# Mutating an antibody Fv at its interface with RatA

The site on the bacterial ribosome association toxin RatA posed a problem of mixed chemistry. Acidic and basic side chains lay close together among aromatic and aliphatic groups, so a binder had to cover nonpolar surface while accommodating charges of both signs.

Target sequence: MPFVKETVYINAPPEKVYDVIADVENFWRFSNLIKSITASGAATYHWIVNVYGIELEWEAKVVENIKPTRFAWESISGVENSGAYILESTKDGTNVIFSMEYHLPNLILEKLAQVVTGGFMEKVASEILANVKKELEVS

Starting Fv: VH: EVQLQESGPSLVKPSQTLSLTCSVTGDSITSGVWNWIRKFPGNKLEYMGYIRSGDFTYYNPSLESRISITRDTSKNQYYLQLNSVTTEDTATYFCARVKNQPSLDYWGQGTTLTVSS VL: QAVVTQESALTTSPGETVTLTCRSSTGAVGDDNNANWVQEKPDHLFTGLIGGTSNRIPGVPARFSGSLIGDKAALTITGAQTEDEAIYFCALFYNLDWVFGGGTKLTVL

Here is the predicted structure of the unmutated complex.
Amino acid sequence: MPFVKETVYINAPPEKVYDVIADVENFWRFSNLIKSITASGAATYHWIVNVYGIELEWEAKVVENIKPTRFAWESISGVENSGAYILESTKDGTNVIFSMEYHLPNLILEKLAQVVTGGFMEKVASEILANVKKELEVS
Amino acid sequence: EVQLQESGPSLVKPSQTLSLTCSVTGDSITSGVWNWIRKFPGNKLEYMGYIRSGDFTYYNPSLESRISITRDTSKNQYYLQLNSVTTEDTATYFCARVKNQPSLDYWGQGTTLTVSS
Amino acid sequence: QAVVTQESALTTSPGETVTLTCRSSTGAVGDDNNANWVQEKPDHLFTGLIGGTSNRIPGVPARFSGSLIGDKAALTITGAQTEDEAIYFCALFYNLDWVFGGGTKLTVL
Repeated sequence: MPFVKETVYINAPPEKVYDVIADVENFWRFSNLIKSITASGAATYHWIVNVYGIELEWEAKVVENIKPTRFAWESISGVENSGAYILESTKDGTNVIFSMEYHLPNLILEKLAQVVTGGFMEKVASEILANVKKELEVS
Repeated sequence: EVQLQESGPSLVKPSQTLSLTCSVTGDSITSGVWNWIRKFPGNKLEYMGYIRSGDFTYYNPSLESRISITRDTSKNQYYLQLNSVTTEDTATYFCARVKNQPSLDYWGQGTTLTVSS
Repeated sequence: QAVVTQESALTTSPGETVTLTCRSSTGAVGDDNNANWVQEKPDHLFTGLIGGTSNRIPGVPARFSGSLIGDKAALTITGAQTEDEAIYFCALFYNLDWVFGGGTKLTVL
């Protein structure tokens, strides 16, 4: 099962970093690929993502919500994915470790291979973390 | 029904600080993204920035040295401060909401500010 | 930074279908730019019409629709009415920021 892991250092306290990450319905702002995120039940969110014209859709449930250190989810329908944010406090900030396991149908992988090179998911994750950093360091 | 209303001075002198208030009724500013946008003479719109839950802000880089956006959730109001204004800051200022999806759905009626000696 | 370009003016007639377009200097406009369409009527009356490229904001008449046409975002008014005479702005979302087009003045004669 494909896997992505990315890290970023953010000059902000882990409590503030966690508050951004755990505000799931507003997370669409950190990637132009995320079309919408809507609460659909207790700790459950409906995600719609568009990747170069390819629409991906899933339900995700928050399975760990341990402020300010760990935020984790699992898909319960649609595109299969699960992952976590691990936050490590430092003297002046926070190390953020994002990891995700996912499964894309072969037809979607074939379409993506026509328009992207290797490392696409790593680039997307890195861009998300950079935008999270951007909001937190200019606030 | 959600309503946003801008208020503040209509005239400010160059080098002074502009201060505007957006009053919100029909929704709570404790959630959602609360924006400032201005319209210059000649129909040019400029996105200025926002404040949202957790007091997180974003400012247009062209304004970042001069702009501050704050809120008072007990009054259900958010504020714009723009320092060191010039005649180039003469515009109509609007507040607008984004909530749950990337839609600027409700706008205030605007307040016109003139920067003049 | 991106420059967002719209037609400066368009003329239509009551009952006609008219399409306004929104172009980005950085390349093709996609769903990821979350195109918004807002209407300005006299005395700075701004009303959101479309967000997220195609999502009609609640209360907006069904004659307004948003889409992508080629490499542009588009607002289509199917069966234009005299009250649709207004300035229409598009806005594209870029990494926490919104970039507005110059607006299209729609005249309904």

All structures and outcomes described here were predicted computationally, and none was tested by experiment. Binder residues are labelled HC (heavy chain) or LC (light chain), and unlabelled residues belong to RatA. Numbering is sequential along each chain and follows no antibody scheme. The parent sequence is the best design at the time of each trial.

## 1. HC G54K

HC Gly54, in CDR-H2, only grazed Lys16. Relative to the starting sequence, HC G54K greatly raised predicted affinity.

The new lysine packed against Asp19 and formed a salt bridge with it, suggesting that it reached a charge glycine had left unused. The light chain also gained hydrogen bonds to Asn32 and Lys35. The mutation was carried forward.

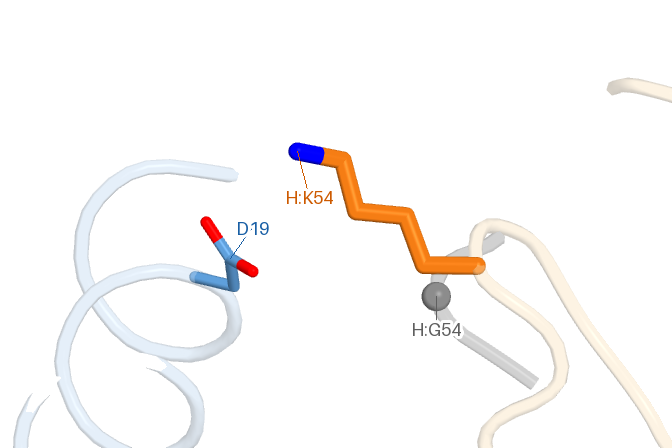
HC G54K beside Asp19, with the old residue in gray, the new side chain in orange and the target in blue. Here and below, any dashes link polar atoms that lie close in one sampled model; the description keeps to bonds found in a majority of the models.

## 2. HC T57D and LC L96K

HC Thr57 hydrogen-bonded to Ser139, while LC Leu96, in CDR-L3, lay against Arg29, Phe30, Lys134 and Glu135. The predictions pointed to a large loss of affinity for this pair, which was discarded.

No reliable binding pose emerged. A lysine near Arg29 and Lys134 may have introduced repulsion where leucine had packed, but its effect could not be separated from that of the aspartate.

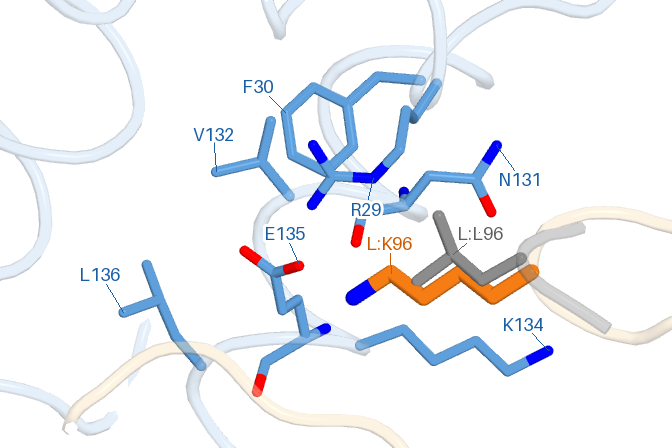
LC L96K, superimposed on the parent pose, near Arg29, Phe30, Lys134 and Glu135.

## 3. HC T57H

HC Thr57, the CDR-H2 partner of Ser139, was next replaced alone. Predicted binding held steady, and the parent sequence was kept.

Histidine made only glancing contact with Glu135 and Val138. The hydrogen bond to Ser139 therefore appeared to contribute little.

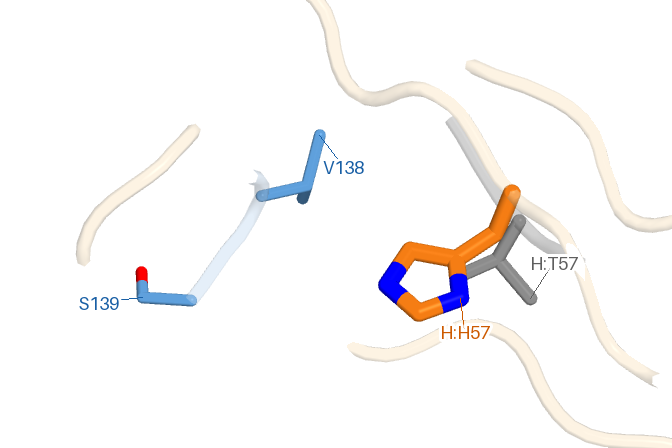
HC T57H with Val138 and Ser139.

## 4. LC N34V and LC L96M

LC Asn34, in CDR-L1, hydrogen-bonded to Lys35 and the backbone of Asn32. LC Leu96 contacted Arg29, Phe30, Lys134 and Glu135. The combined effect was to reduce modelled binding sharply, and neither mutation was retained.

Valine scarcely reached Asn32, methionine lay against Phe30, Asn131 and Glu135, and LC Asp31 lost its backbone hydrogen bond to Lys35. A valine side chain cannot form hydrogen bonds, so disruption around Lys35 was a plausible cause, although neither mutation was tested alone.

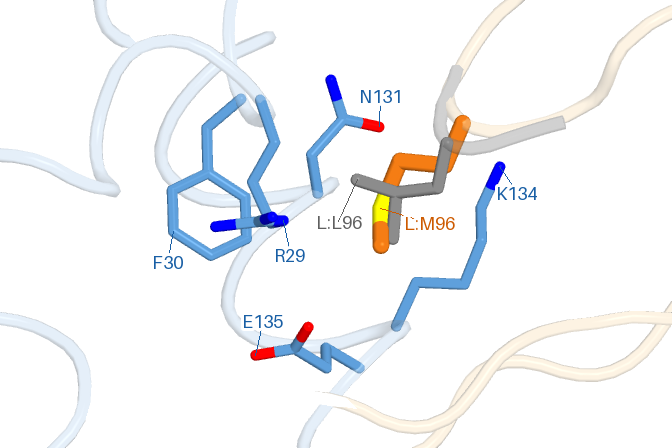
LC L96M among Arg29, Phe30, Asn131, Lys134 and Glu135.

## 5. HC S53R

HC Ser53, in CDR-H2, formed a hydrogen bond with Asp23. Against the parent sequence, HC S53R kept computed affinity at baseline and was not adopted.

Arginine packed against Asp23 and formed a salt bridge. The cost of desolvating and ordering a long, charged side chain may have cancelled that attraction.

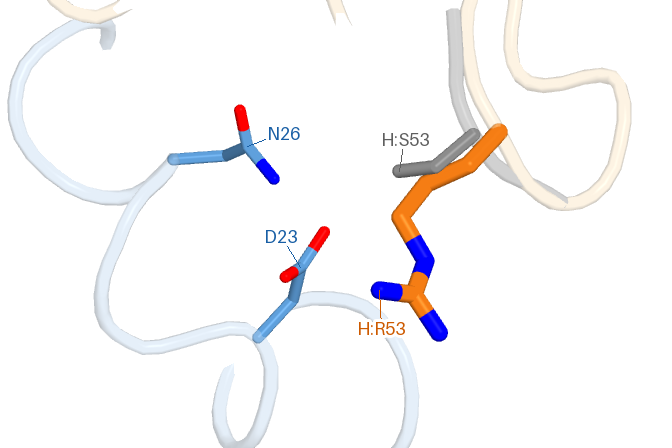
HC S53R with Asp23 and Asn26.

## 6. HC F56H, HC Q101R and LC D31G

HC Phe56, in CDR-H2, covered Asp19, Val20, Glu135 and Leu136. HC Gln101, in CDR-H3, brushed Trp28 and Lys35, and LC Asp31, in CDR-L1, made a backbone hydrogen bond to Lys35. The computed result indicated a probable large loss of affinity, so the parent sequence stood.

The variant could not be placed with confidence. Weaker nonpolar packing, a positive charge near Lys35 and a more flexible CDR-L1 were all possible contributors.

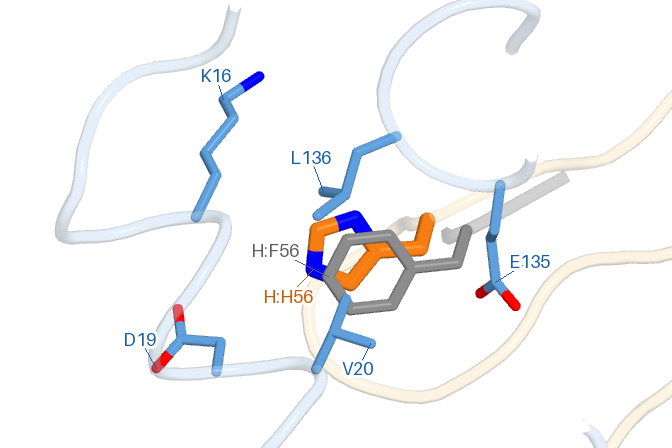
HC F56H with Lys16, Asp19, Val20, Glu135 and Leu136.

## 7. HC Y58G and LC D32A

HC Tyr58, in CDR-H2, rested on Lys134, and LC Asp32, in CDR-L1, on the target's Asn32 and Tyr52. Predicted binding deteriorated, and the pair was dropped.

Glycine made no stable contact, and alanine retained only Asn32. HC Tyr59 gained contact with Val138, but HC Val33 and HC Arg52 stopped packing against Arg29, and LC Asp31 lost its backbone hydrogen bond to Lys35. The shorter side chains probably left the interface less well filled.

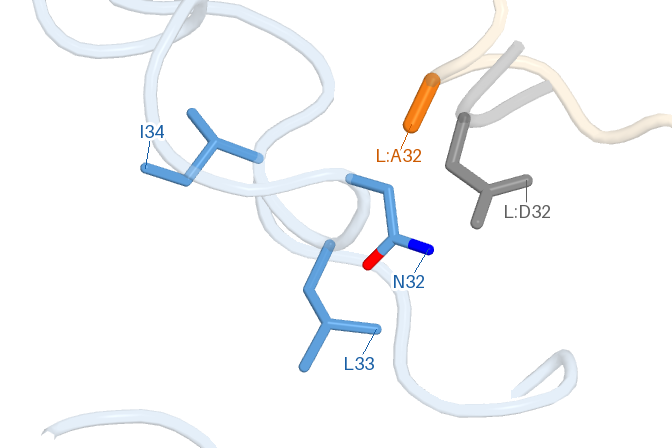
LC D32A near Asn32, Leu33 and Ile34, with the parent binder superimposed on the new pose.

## 8. HC K54R, HC F56R and LC L96F

HC Lys54 formed the salt bridge to Asp19, HC Phe56 covered the patch around Val20 and Leu136, and LC Leu96 sat against Arg29, Phe30, Lys134 and Glu135. Together, the mutations greatly reduced expected binding and were rejected.

No dependable pose was obtained. Arginine may have been poorly suited to the partly nonpolar patch, or phenylalanine too bulky for the leucine site, but the cause remained unresolved.

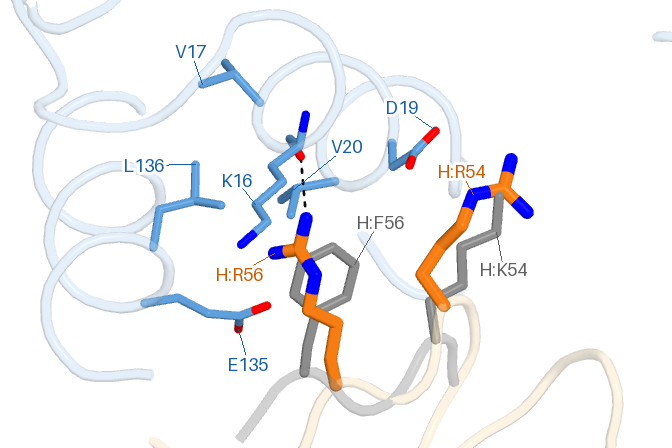
HC F56R and HC K54R near Lys16, Asp19, Val20, Glu135 and Leu136.

## 9. HC F56H

This trial isolated one mutation from trial 6, at the ring that contacted Asp19, Val20, Glu135 and Leu136. Compared with the parent sequence, HC F56H lowered predicted affinity by a large margin, and phenylalanine was kept.

Again the complex could not be modelled reliably. Histidine is aromatic but smaller and more polar, which suggested that Val20 and Leu136 needed a hydrophobic partner. This mutation alone was sufficient for a loss like that in trial 6.

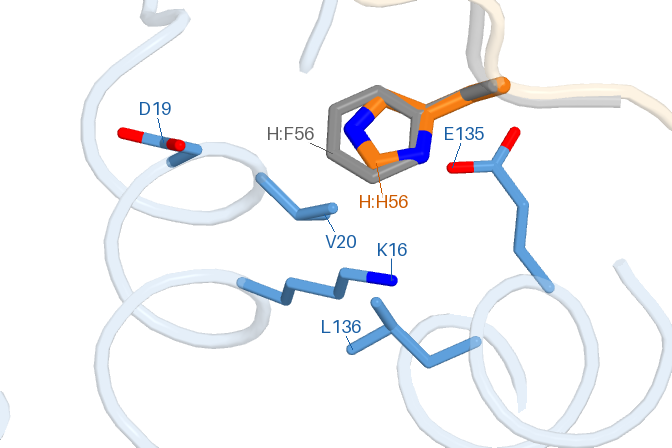
HC F56H beside Lys16, Asp19, Val20, Glu135 and Leu136.

## 10. HC R52S and HC Q101S

HC Arg52, in CDR-H2, formed salt bridges with Asp23 and Glu135 while pressing against the like-charged Arg29. HC Gln101 lightly touched Trp28 and Lys35. The predictions pointed to a large gain in affinity, and both mutations entered the parent sequence.

HC Ser52 only grazed Arg29, and HC Ser101 packed against Ser36. New hydrogen bonds joined HC Ser53 to Asn26 and HC Asn100 to Glu25, although LC Phe93 lost its bond to Asn32. Relief of repulsion and a closer approach of CDR-H3 may have outweighed the lost salt bridges, but the share of each serine was unknown.

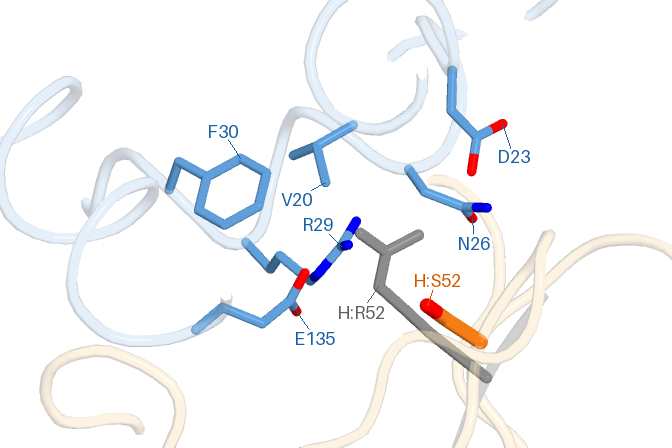
HC R52S with Asp23, Asn26, Arg29 and Glu135.

## 11. HC S53P and HC P102L

HC Ser53 hydrogen-bonded to Asp23 and Asn26, and HC Pro102, in CDR-H3, lay against Trp28 and Lys35. Modelled binding deteriorated severely, and the pair was discarded.

HC Pro53 touched Asn26 without those hydrogen bonds, while HC Leu102 contacted Trp28, Arg29 and Asn32. HC Tyr50 lost its hold on Arg29. Adding a proline to one loop and removing one from another may have altered the shape of both.

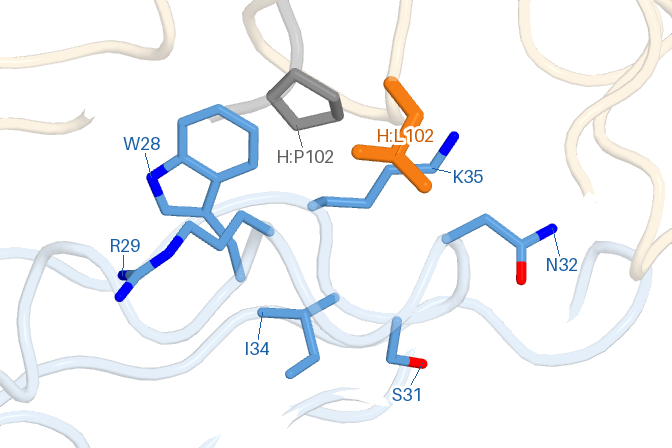
HC P102L with Trp28, Arg29, Asn32 and Lys35.

## 12. LC T53D

LC Thr53, in CDR-L2, made marginal contact with Lys35. With the parent sequence as the baseline, LC T53D lowered computed affinity and was not retained.

The aspartate formed a salt bridge with Lys35, but LC Asp31 lost its own, and both LC Asp31 and LC Gly52 lost backbone hydrogen bonds to that lysine. The added charge apparently competed for a residue that already had good partners.

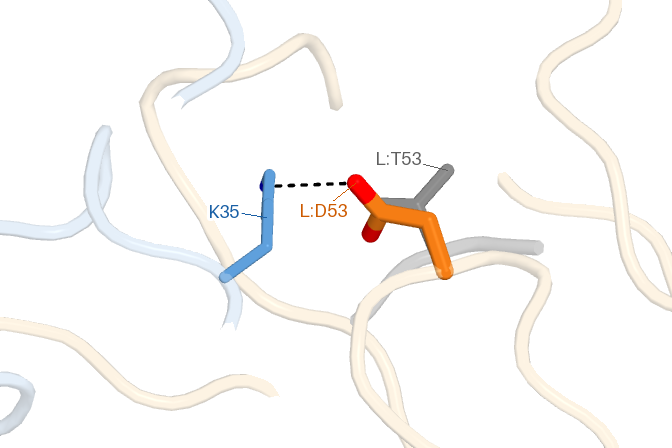
LC T53D beside Lys35.

## 13. LC D31N

LC Asp31 held Lys35 through a salt bridge and a backbone hydrogen bond. The predictions suggested no real difference for LC D31N, and the parent sequence was unchanged.

Asparagine packed against Asn50 instead. The charge pair may have offered little net benefit over interaction with water, or the new packing may have compensated for it.

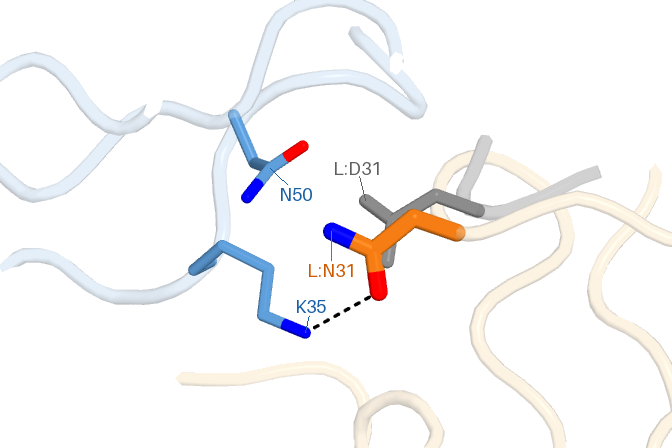
LC D31N with Lys35 and Asn50.

## 14. HC F56L and HC Y58T

HC Phe56 now contacted Lys16, Asp19, Val20 and Leu136, and HC Tyr58 rested on Lys134. Expected binding held steady, and the pair was not adopted.

Leucine packed against Glu135 and Leu136, threonine skimmed Glu135, and HC Tyr50 lost its contacts with Arg29. Set beside the histidine result, this suggested that hydrophobicity mattered more than aromaticity at HC position 56.

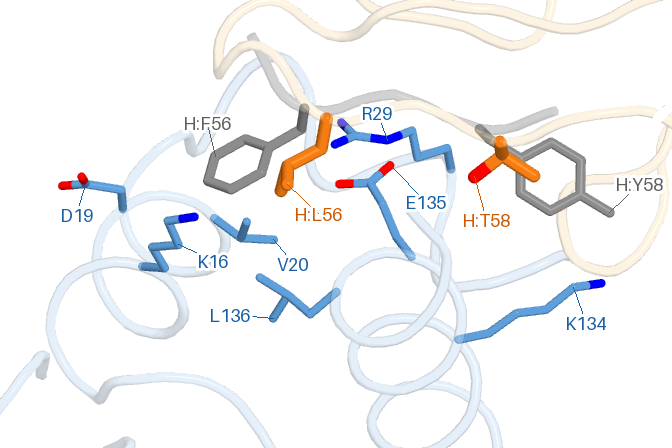
HC F56L and HC Y58T near Val20, Lys134, Glu135 and Leu136.

## 15. LC G52S

LC Gly52, in CDR-L2, made a backbone hydrogen bond to Lys35. The mutation essentially left predicted binding as it was, and glycine was kept.

Serine made only slight contact with Lys35. This hydrogen bond seemed dispensable, perhaps because other light-chain residues still engaged the lysine.

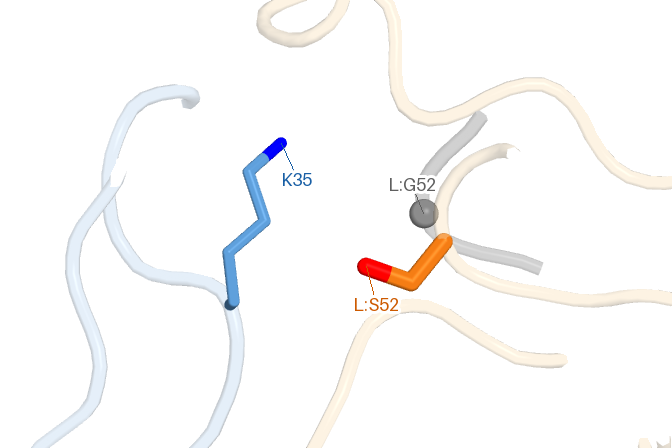
LC G52S beside Lys35.

## 16. HC T57A, HC V98A and LC N95S

HC Thr57 by now only brushed Glu135, and HC Val98, in CDR-H3, lay against Trp28. LC Asn95, in CDR-L3, contacted Asn131 and made a backbone hydrogen bond to Lys134. Relative to the parent sequence, the mutations raised predicted affinity, and all were carried forward.

HC Ala57 remained peripheral, HC Ala98 still contacted Trp28, and LC Ser95 hydrogen-bonded to Asn32 through both side chain and backbone. LC Phe93 regained its bond to Asn32, and LC Leu96 formed a main-chain hydrogen bond with Arg29 while losing contact with Glu135. CDR-L3 may have settled more favorably, although no single mutation could be credited.

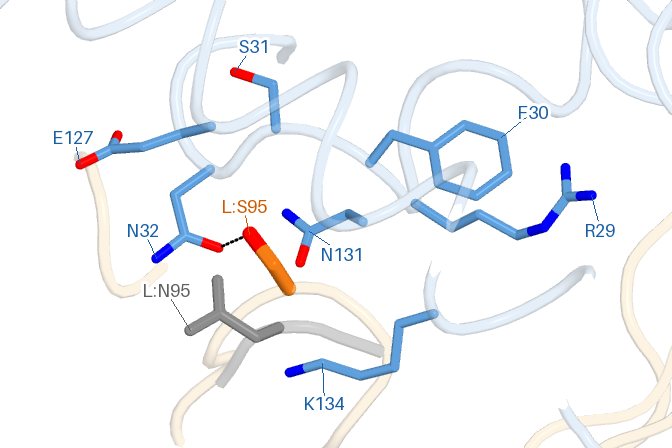
LC N95S with Arg29, Asn32, Asn131 and Lys134.

## 17. HC Y50R, HC S53G and LC L96M

HC Tyr50, in CDR-H2, packed against and hydrogen-bonded to Arg29 and Glu135, and HC Ser53 bonded to Asp23 and Asn26. LC Leu96 contacted Arg29, Phe30, Asn131 and Lys134. The computed outcome indicated no real difference, so the parent sequence was retained.

Arginine formed a salt bridge with Glu135 but lay against the like-charged Arg29. Glycine made no lasting contact, and methionine kept Phe30 and Asn131. Gains and losses may have balanced. Tolerance of methionine here was consistent with LC N34V contributing to the loss in trial 4, although the backgrounds differed.

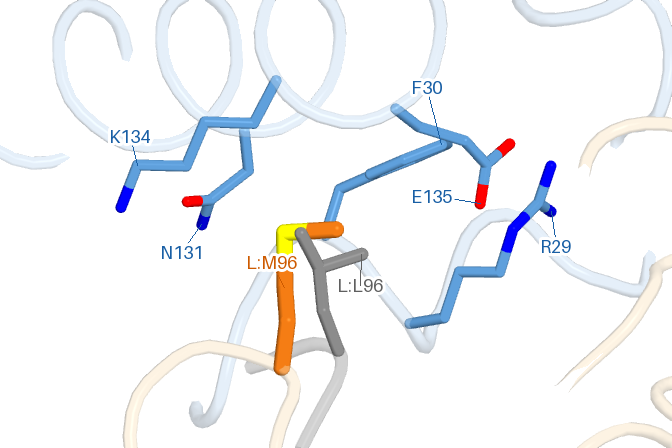
LC L96M with Arg29, Phe30, Asn131, Lys134 and Glu135.

## The final design and the preferences of the site

The best design came from trial 16 and carried HC R52S, HC G54K, HC T57A, HC V98A, HC Q101S and LC N95S. It was predicted to bind far better than the starting Fv, with a confidently modelled interface.

Final Fv: VH: EVQLQESGPSLVKPSQTLSLTCSVTGDSITSGVWNWIRKFPGNKLEYMGYISSKDFAYYNPSLESRISITRDTSKNQYYLQLNSVTTEDTATYFCARAKNSPSLDYWGQGTTLTVSS VL: QAVVTQESALTTSPGETVTLTCRSSTGAVGDDNNANWVQEKPDHLFTGLIGGTSNRIPGVPARFSGSLIGDKAALTITGAQTEDEAIYFCALFYSLDWVFGGGTKLTVL

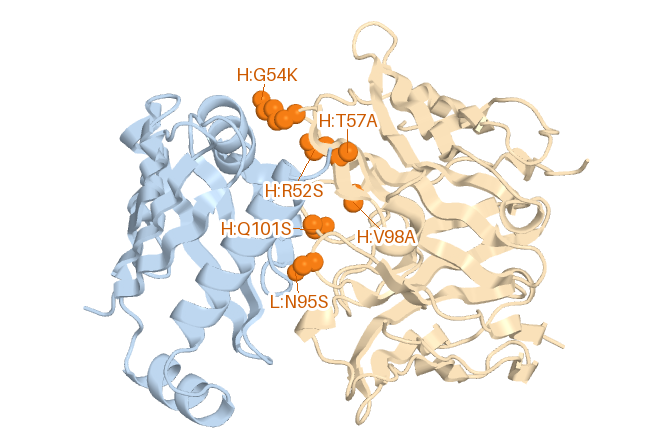
The final complex, with RatA in pale blue, the binder in pale orange and side chains that differ from the start as orange spheres.

The predictions favored a hydrophobic residue at HC position 56, facing Val20 and Leu136. They also favored lysine at HC position 54, which first paired with Asp19 and in the final model packed against Asp23. Trp28 was covered by HC Val33, HC Ala98, HC Pro102 and LC Phe93, while LC Leu96 lay over Arg29 and Phe30.

Around these contacts, the favored designs relied largely on hydrogen bonding: HC Tyr50 with Arg29 and Glu135, HC Ser53 with Asp23 and Asn26, LC Asn34 with Asn32 and Lys35, and LC Ser95 with Asn32. Small, neutral serines at HC positions 52 and 101 were favored as a pair.

The predictions argued against histidine at HC position 56 and an additional acid competing for Lys35. Combinations that placed a positive charge at HC position 56 or LC position 96, removed the hydrogen bonds of LC Asn34 or rearranged loop prolines also fared poorly. A new salt bridge could accompany a predicted gain, no change or a loss, so its value appeared to depend on the neighboring charges and on the contacts it displaced.